# Reading a nanobody interface on a helix-turn-helix domain, one mutation at a time

Target, the helix-turn-helix domain-containing protein from Thermaceae: MGNFRYIELSQEEDEQLRAIEQSPHMNKKVRLRSQMIRLSNQRWEMSRIAGYVGCHVRTVGAALNAWVSRKFEGLADRPQKGNRRKLHAEALQFMRDKLAEDRCWN

Binder, the starting nanobody: DVQLVESGGGLVQAGGSLGLSCAASGTIFDPNLYGWYRQAPGKQREMVATSTRSGITKYADSAKGRFTISRDNAKNTVYLQMNSLKPEDTAVYYCNYIAFDGDTFIRNYWGQGTQVTVSS

The predicted pose of the binder on its target:
Amino acid sequence: MGNFRYIELSQEEDEQLRAIEQSPHMNKKVRLRSQMIRLSNQRWEMSRIAGYVGCHVRTVGAALNAWVSRKFEGLADRPQKGNRRKLHAEALQFMRDKLAEDRCWN
Amino acid sequence: DVQLVESGGGLVQAGGSLGLSCAASGTIFDPNLYGWYRQAPGKQREMVATSTRSGITKYADSAKGRFTISRDNAKNTVYLQMNSLKPEDTAVYYCNYIAFDGDTFIRNYWGQGTQVTVSS
Repeated sequence: MGNFRYIELSQEEDEQLRAIEQSPHMNKKVRLRSQMIRLSNQRWEMSRIAGYVGCHVRTVGAALNAWVSRKFEGLADRPQKGNRRKLHAEALQFMRDKLAEDRCWN
Repeated sequence: DVQLVESGGGLVQAGGSLGLSCAASGTIFDPNLYGWYRQAPGKQREMVATSTRSGITKYADSAKGRFTISRDNAKNTVYLQMNSLKPEDTAVYYCNYIAFDGDTFIRNYWGQGTQVTVSS
């Protein structure tokens, strides 16, 4: 997971995430991830966040880790990037991740 | 590569008005959220006004009724009209754009800021 217990946000980051969360034009996944991050900043543990937003704890953990690693870029799904990835095992894991997507995104 | 350039700042007497502009240069995504933030000496940067692509706005309590955020889509420019200015509005004002390319990438752009000074 990461080397953090809770996310810490600057006031401007918190306000930007709040505005994203409350924007009905924004992708639902982006809005929910913004909410998870802001709840962690308010000292909610991941299990409490998961229960509140209706997602699995693993999904919350992934969102918080993505924020730690990539900040705002972590709010979106990872793009299909540059170099050809190593073939069979990575492709299978990608497909498993797609099939296991959390229903809270619906 | 995108740059945001603020303009319109300056010195104004209390009770006066200023219009700020934030022009985006280069090719950019249509922003999902845009706004104005300000930072006074010794303070953290704070939100002044924000708007979504669909026009949902929010203002800081200190700005409500005096400031108006708007956008000219054709010019890729965001504005902040500031009326009834007070010395406590003195700050560097920054524009901010948040955009994403579908659901795969989010970009957070900041301008370099424009100084607004309100004298009593």

Helix-turn-helix domains are best known for binding DNA. Nothing here comes from a lab bench: the structures are modelled, and each effect is called from how a structure prediction model rates the interface. Residues are numbered sequentially along each chain.

## The site

The nanobody sits on a patch of target helices and the loops between them. One edge is charged, with Glu12, Glu15 and Arg18 on a helix and Glu73 further along the chain. The middle is greasier, built from Ala19, Ile20, Val30, Phe72 and Leu75. A loop from Ser23 to Asn27 offers small polar groups, a proline and the exposed side chain of Met26.

The binder meets this patch with its three CDR loops and some framework residues. In the starting model, for example, binder Arg45 forms a salt bridge with target Glu12. Each mutant below is compared with the running best, which at first is the starting design.

## K58N/F105Y

What happens when CDR2 Lys58 becomes Asn and CDR3 Phe105 becomes Tyr in the same mutant?

Prediction: this mutant is less likely to bind, by the model, so neither mutation is kept. Before the change, Lys58 packs against target Arg18 despite their like charges, and Phe105 packs on target Glu73. The model cannot place the mutant with confidence, so its new contacts are unknown, and the pair does not show which mutation matters.

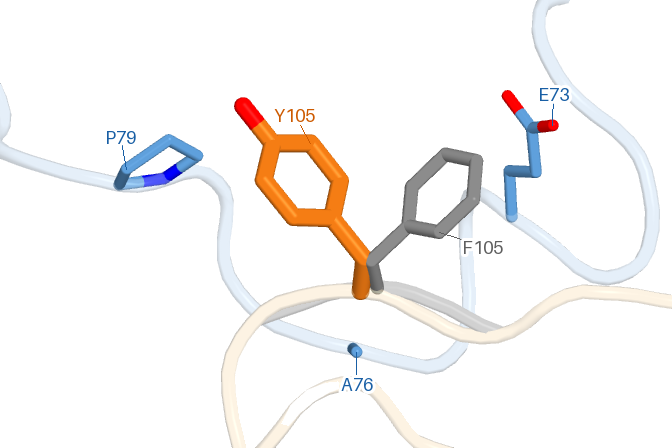
Close-up of F105Y, with the old side chain in gray, the new one in orange and target residues Glu73, Ala76 and Pro79 in blue. Only one of the repeated predictions is pictured each time, with dashes for its possible hydrogen bonds; the discussion ignores those that don't recur across predictions.

## N108G

CDR3 Asn108 is cut back to Gly, which has no side chain. Does binding suffer, improve or stay put?

Prediction: predicted affinity falls, and Asn108 stays. It hydrogen-bonds to target Gln16 and packs on target Phe72. Gly has no side chain to do either, which probably explains the drop, although the mutant's own pose is too uncertain to read.

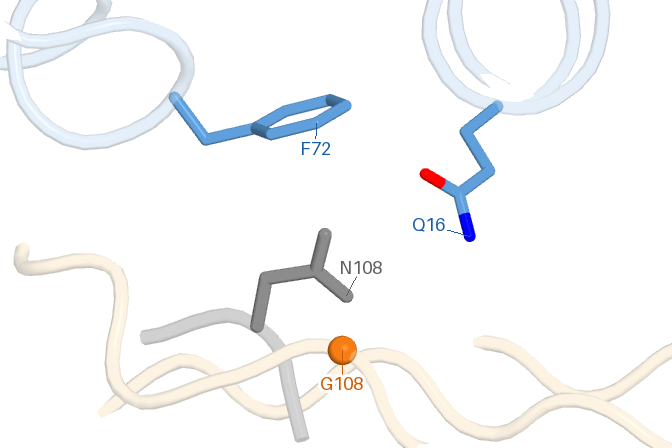
Close-up of N108G beside target residues Gln16 and Phe72.

## K58I

Now Lys58 changes alone, to Ile. How does a greasy, uncharged side chain fare at this CDR2 position?

Prediction: the mutant is less likely to bind, by the model, and the running best keeps Lys58. The contacts do not explain this well. Lys58 lies close to the like charge of target Arg18, so removing its charge might have seemed harmless, and the model offers no dependable view of Ile58.

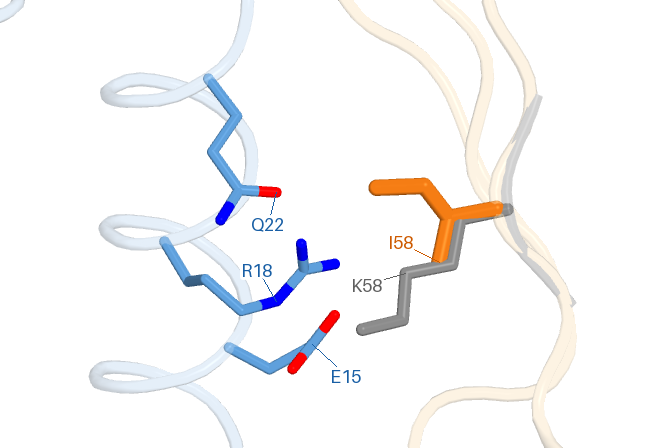
Close-up of K58I, laid onto the earlier design's pose, with target residues Glu15, Arg18 and Gln22.

## N32Y

In CDR1, Asn32 gives way to the much larger, aromatic Tyr. Is there a gain from the extra surface?

Prediction: no, predicted affinity falls, and the mutation is dropped. Asn32 packs on target Met26. One plausible reason is that Tyr is too bulky for the space Asn fills, but the mutant's placement is too unsure to confirm it.

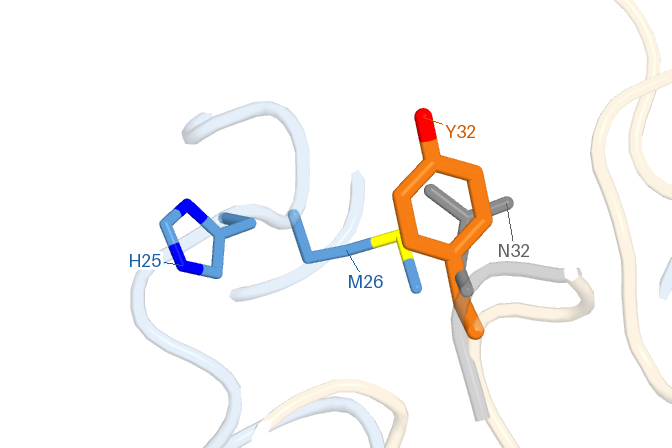
Close-up of N32Y near target residues His25 and Met26.

## I56L

What if CDR2 Ile56 becomes Leu, a side chain of the same size and greasiness but a different shape?

Prediction: the mutant is about as likely to bind as the running best, which stays unchanged. Ile56 packs on target Pro24, whereas Leu56 only grazes target Gln22. Elsewhere, binder Asp103 is no longer close to the like charge of target Asp77. The similar chemistry of Ile and Leu fits the flat result.

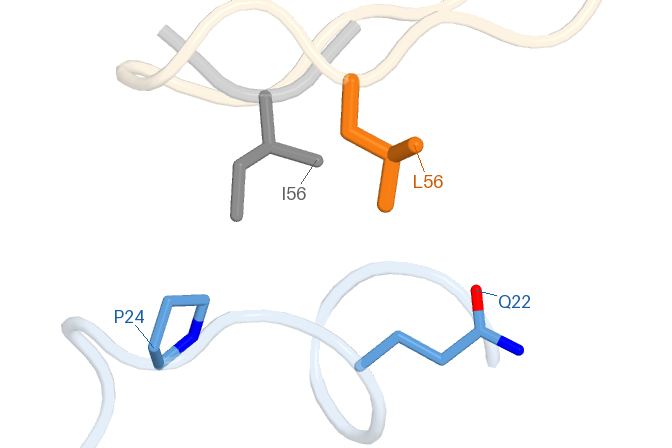
Close-up of I56L with target residues Gln22 and Pro24.

## D103G

CDR3 Asp103 loses its charged side chain and becomes Gly. Which way does binding go?

Prediction: predicted affinity holds about level, and Asp103 remains. Its backbone hydrogen-bonds to the backbone of target Asp77, while its side chain brings a like charge close to that same residue. Gly103 keeps no steady contact with the target. Losing a bond and a repulsion together may roughly cancel out.

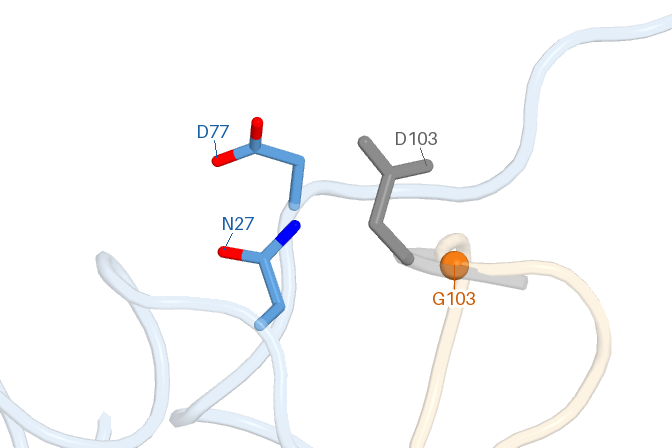
Close-up of D103G near target residues Asn27 and Asp77.

## I98G

CDR3 Ile98 is stripped back to Gly. How much does this one side chain matter?

Prediction: a great deal, since the mutant is much less likely to bind, by the model. Ile98 is retained. It packs on target Gln16 and Ile20, and Gly cannot replace that greasy surface, which is the likely reason for the fall. No trustworthy pose emerges for the mutant.

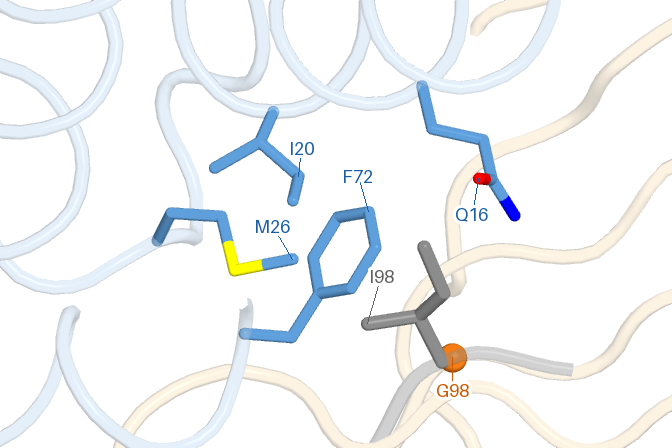
Close-up of I98G, laid onto the earlier design's pose, with target residues Gln16, Ile20, Met26 and Phe72.

## T104K/N108S

Two CDR3 mutations arrive together: Thr104 to Lys, and Asn108 to the smaller Ser. What does the pair do?

Prediction: predicted affinity falls sharply, and both are rejected. Thr104 makes only light contact with target residues Ala76 to Pro79, while Asn108 hydrogen-bonds to target Gln16 and packs on target Phe72. The mutant's interface cannot be modelled with confidence, and the loss cannot be divided between the two mutations.

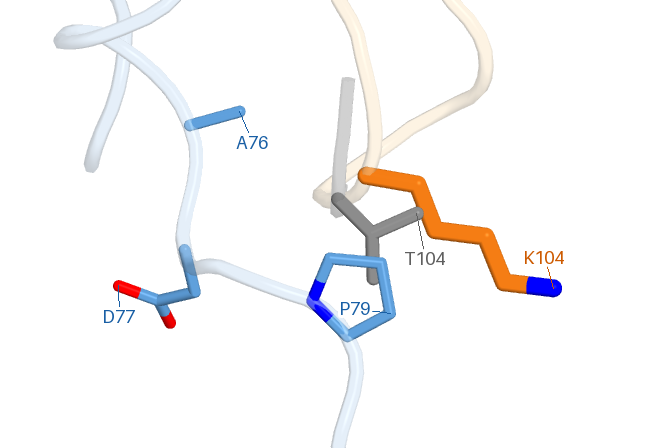
Close-up of T104K beside target residues Ala76, Asp77 and Pro79.

## T52D

CDR2 Thr52 becomes Asp, which adds a negative charge. Does the target's loop accept it?

Prediction: the mutant is more likely to bind, by the model, and becomes the running best. Thr52 packs on target Ser23; Asp52 hydrogen-bonds to it instead. Binder Met47 also gains a hydrogen bond from its backbone to target Glu15, while Lys58 no longer packs on target Arg18. A polar partner for the polar Ser23 is a reasonable explanation.

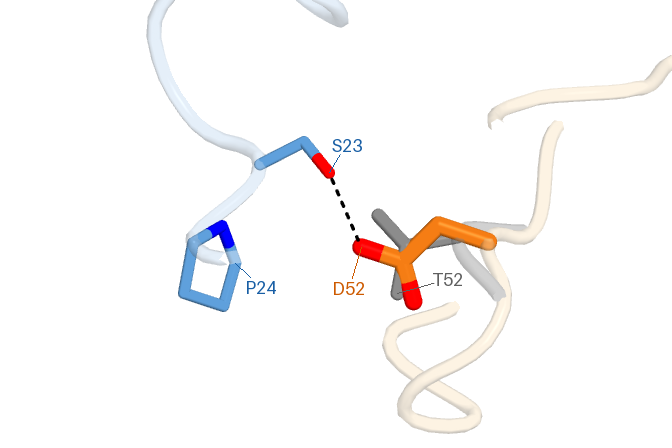
Close-up of T52D with target residues Ser23 and Pro24.

## I98V/I106N

With Asp52 in place, two CDR3 isoleucines change: Ile98 to the slightly smaller Val, and Ile106 to the polar Asn. What follows?

Prediction: predicted affinity drops steeply, so both isoleucines stay. Ile98 packs on target Gln16 and Ile20, and Ile106 on target Val30, Leu75 and Ala76. Polar Asn seems a poor match for that second, greasy group, but the mutations were not separated and the mutant's pose is unreliable.

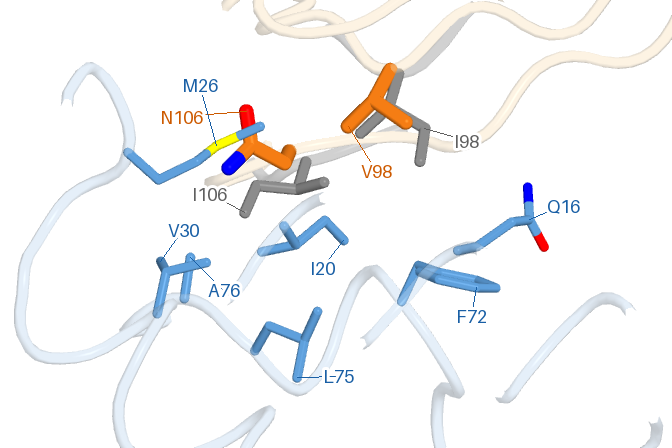
Close-up of I98V/I106N, laid onto the earlier design's pose, with target residues Gln16, Ile20, Met26, Val30, Phe72, Leu75 and Ala76.

## F100Q

CDR3 Phe100, large and aromatic, is exchanged for polar Gln. Is that a loss or a gain?

Prediction: it is a gain. The mutant is more likely to bind, by the model, and Gln100 joins Asp52 in the running best. Phe100 packs on target Met26, whereas Gln100 packs on target Asn27 and hydrogen-bonds to its backbone. The new polar contact may be worth more here than the greasy one it replaces.

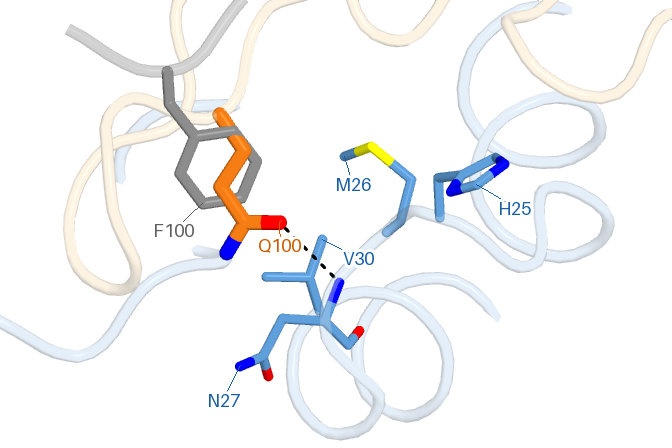
Close-up of F100Q among target residues His25, Met26, Asn27 and Val30.

## Q100E/N108W

The new Gln100 becomes Glu, similar in size but negatively charged, while Asn108 becomes the bulky Trp. How does this double mutant compare?

Prediction: it is far less likely to bind, by the model, and the running best keeps Gln100 and Asn108. Those residues hydrogen-bond to the backbone of target Asn27 and to target Gln16, respectively. Neither replacement can be placed reliably, so the added charge and the added bulk both remain suspects.

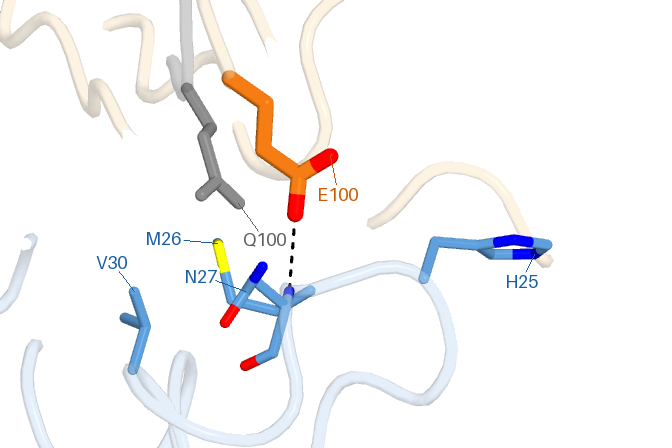
Close-up of Q100E among target residues His25, Met26, Asn27 and Val30.

## S54D

CDR2 Ser54 becomes Asp, close in sequence to the Asp already at 52. Does another acid help?

Prediction: predicted affinity barely moves, and Ser54 is kept. Ser54 hydrogen-bonds to target His25; Asp54 does the same and also packs on it. Meanwhile Asp52 loses its hydrogen bond to target Ser23, and Ile56 stops packing on target Pro24. The local gain may be offset by these losses.

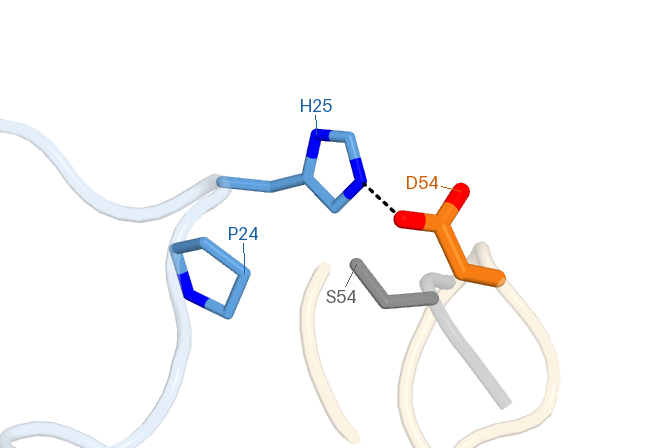
Close-up of S54D with target residues Pro24 and His25.

## R107H

CDR3 Arg107 becomes His, a shorter side chain with a weaker claim to positive charge. What is the effect?

Prediction: the mutant is about as likely to bind, by the model, and the running best does not change. Arg107 forms a salt bridge with target Glu73, while His107 has no lasting contact with the target. That salt bridge therefore appears to add little to the prediction.

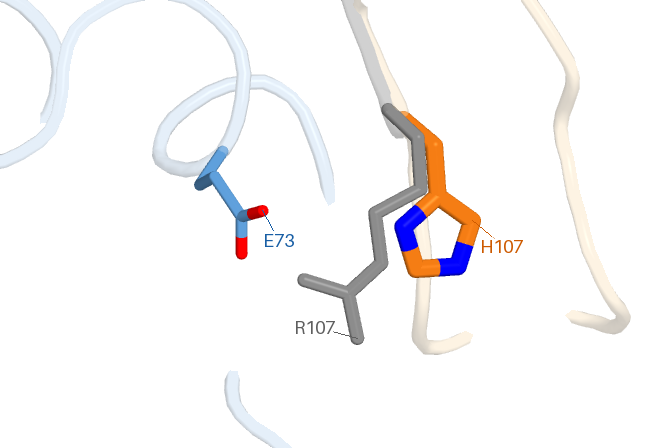
Close-up of R107H near target residue Glu73.

## R107D

The same Arg107 now becomes Asp, reversing its charge. Is the result like that of His?

Prediction: it is not, because predicted affinity falls sharply, and Arg107 stays. The salt bridge with target Glu73 is replaced by two negative charges close together, and Gln100 no longer packs on target Asn27. As His107 also lacks the salt bridge without a similar cost, repulsion is the likelier culprit.

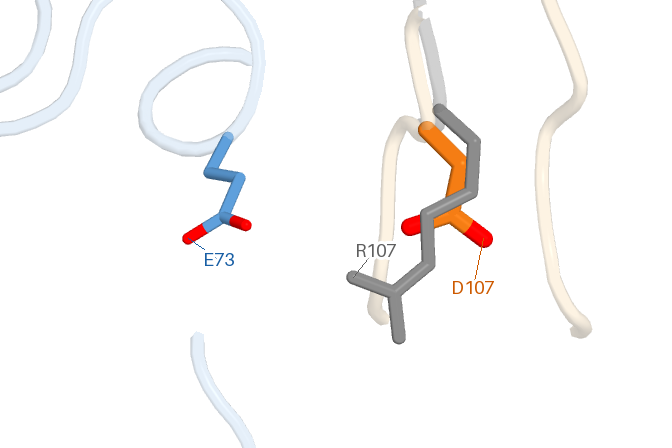
Close-up of R107D near target residue Glu73.

## I98Q

Ile98 is tested again, this time as Gln, which is long but polar. Can length stand in for greasiness?

Prediction: apparently not. The mutant is much less likely to bind, by the model, and Ile98 is kept. Ile98 packs on target Gln16 and Ile20, while Gln98 has no pose worth trusting. Together with the Gly result, this suggests that the position needs a greasy side chain, not merely a filled space.

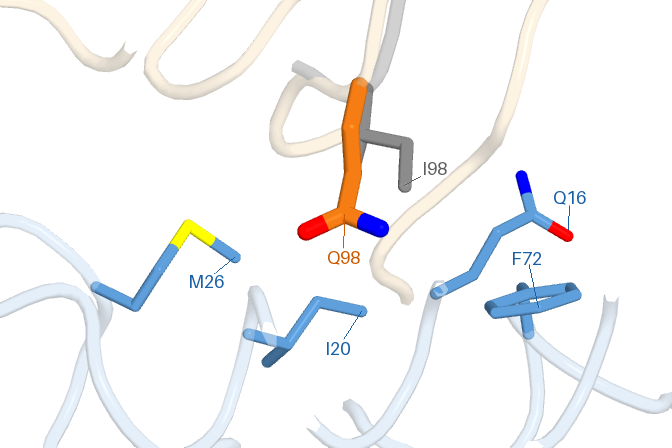
Close-up of I98Q, laid onto the earlier design's pose, with target residues Gln16, Ile20, Met26 and Phe72.

## N108L

Asn108 becomes Leu, trading polarity for greasiness. Where does that leave binding?

Prediction: predicted affinity is roughly unchanged, and Asn108 holds its place. Leu108 loses the hydrogen bond to target Gln16 but still packs on target Phe72, which may be enough to compensate. Around it, Lys58 gains a salt bridge with target Glu15, while framework residues Gln44, Arg45 and Met47 each lose a contact.

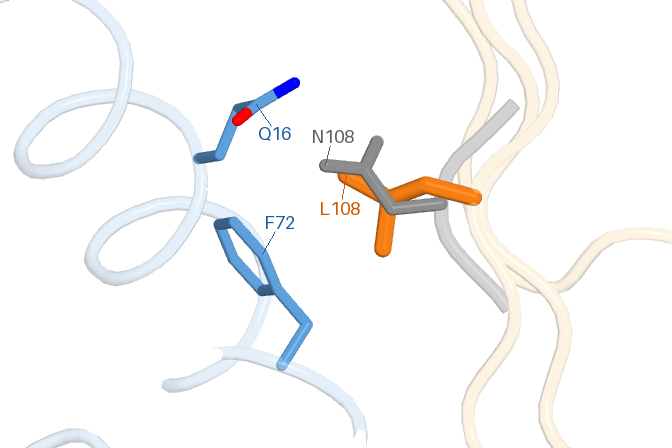
Close-up of N108L with target residues Gln16 and Phe72.

## L33I/I106V

Two gentle swaps between greasy side chains come together: CDR1 Leu33 to Ile, and CDR3 Ile106 to Val. Do they change anything?

Prediction: they do, as the mutant is more likely to bind, by the model, and both mutations enter the running best. Ile33 keeps Leu33's packing on target Ala19, Ile20 and Ser23 and adds Met26. Val106 keeps Ile106's packing on target Val30 and Phe72 and adds Met26 and Leu75. Lys58 also gains a salt bridge with target Glu15, and Thr50 a hydrogen bond to target Arg18, although some framework contacts are lost. A better fit to the greasy patch is plausible, but the credit cannot be split.

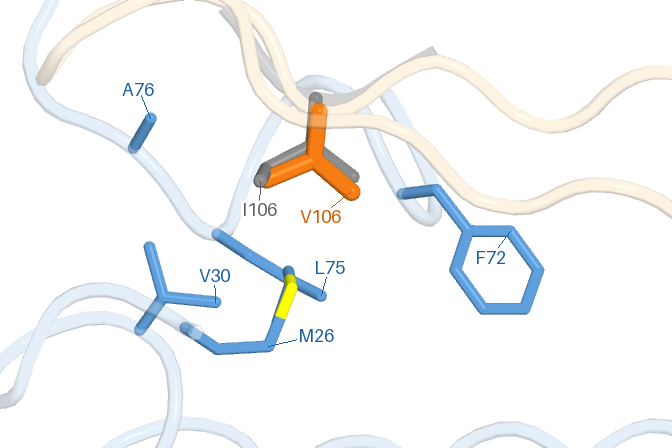
Close-up of I106V with target residues Met26, Val30, Phe72, Leu75 and Ala76.

## The overall best

The last running best carries L33I, T52D, F100Q and I106V: DVQLVESGGGLVQAGGSLGLSCAASGTIFDPNIYGWYRQAPGKQREMVATSDRSGITKYADSAKGRFTISRDNAKNTVYLQMNSLKPEDTAVYYCNYIAQDGDTFVRNYWGQGTQVTVSS

By the model, it is far more likely to bind than the starting design, and its predicted interface is confident. Whether it really binds is unknown.

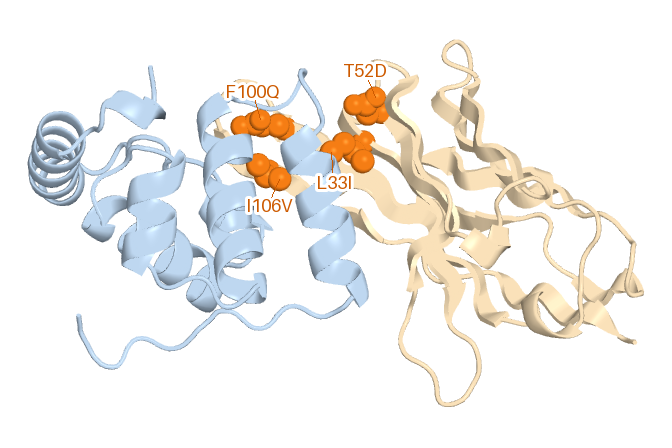
The whole final complex, with the target in pale blue, the binder in pale orange and the side chains that differ from the start as orange spheres.

## What this target wants from a binder

The predictions favor a greasy core in CDR3. Position 98 should be Ile, facing target Gln16 and Ile20; Gly and Gln both cost a great deal, and Val was tried only alongside another mutation. Position 106 suits Val or Ile against target Val30, Phe72 and Leu75, with Asn doubtful because it too was tested in a pair. In CDR1, Ile33 extends the greasy contact, though its benefit was never separated from that of Val106.

Around this core, the predictions favor polar side chains that match the target's loop: Asp52 for Ser23, Ser54 or Asp54 for His25, and Gln100 for the backbone of Asn27. Asn32 beside Met26 is better left alone than enlarged to Tyr. At 108, Asn and Leu do about equally well, and both pack on target Phe72; Gly is worse, while Ser and Trp appeared only in failing pairs.

Charge deserves care. Lys58 is worth keeping, since Ile is predicted to be worse and the final model pairs Lys58 with target Glu15. Near target Glu73, Arg107 or His107 is tolerated, but an acid should be avoided. Positions 56 and 103 look more forgiving: Leu56 and Gly103 leave the prediction about where it was.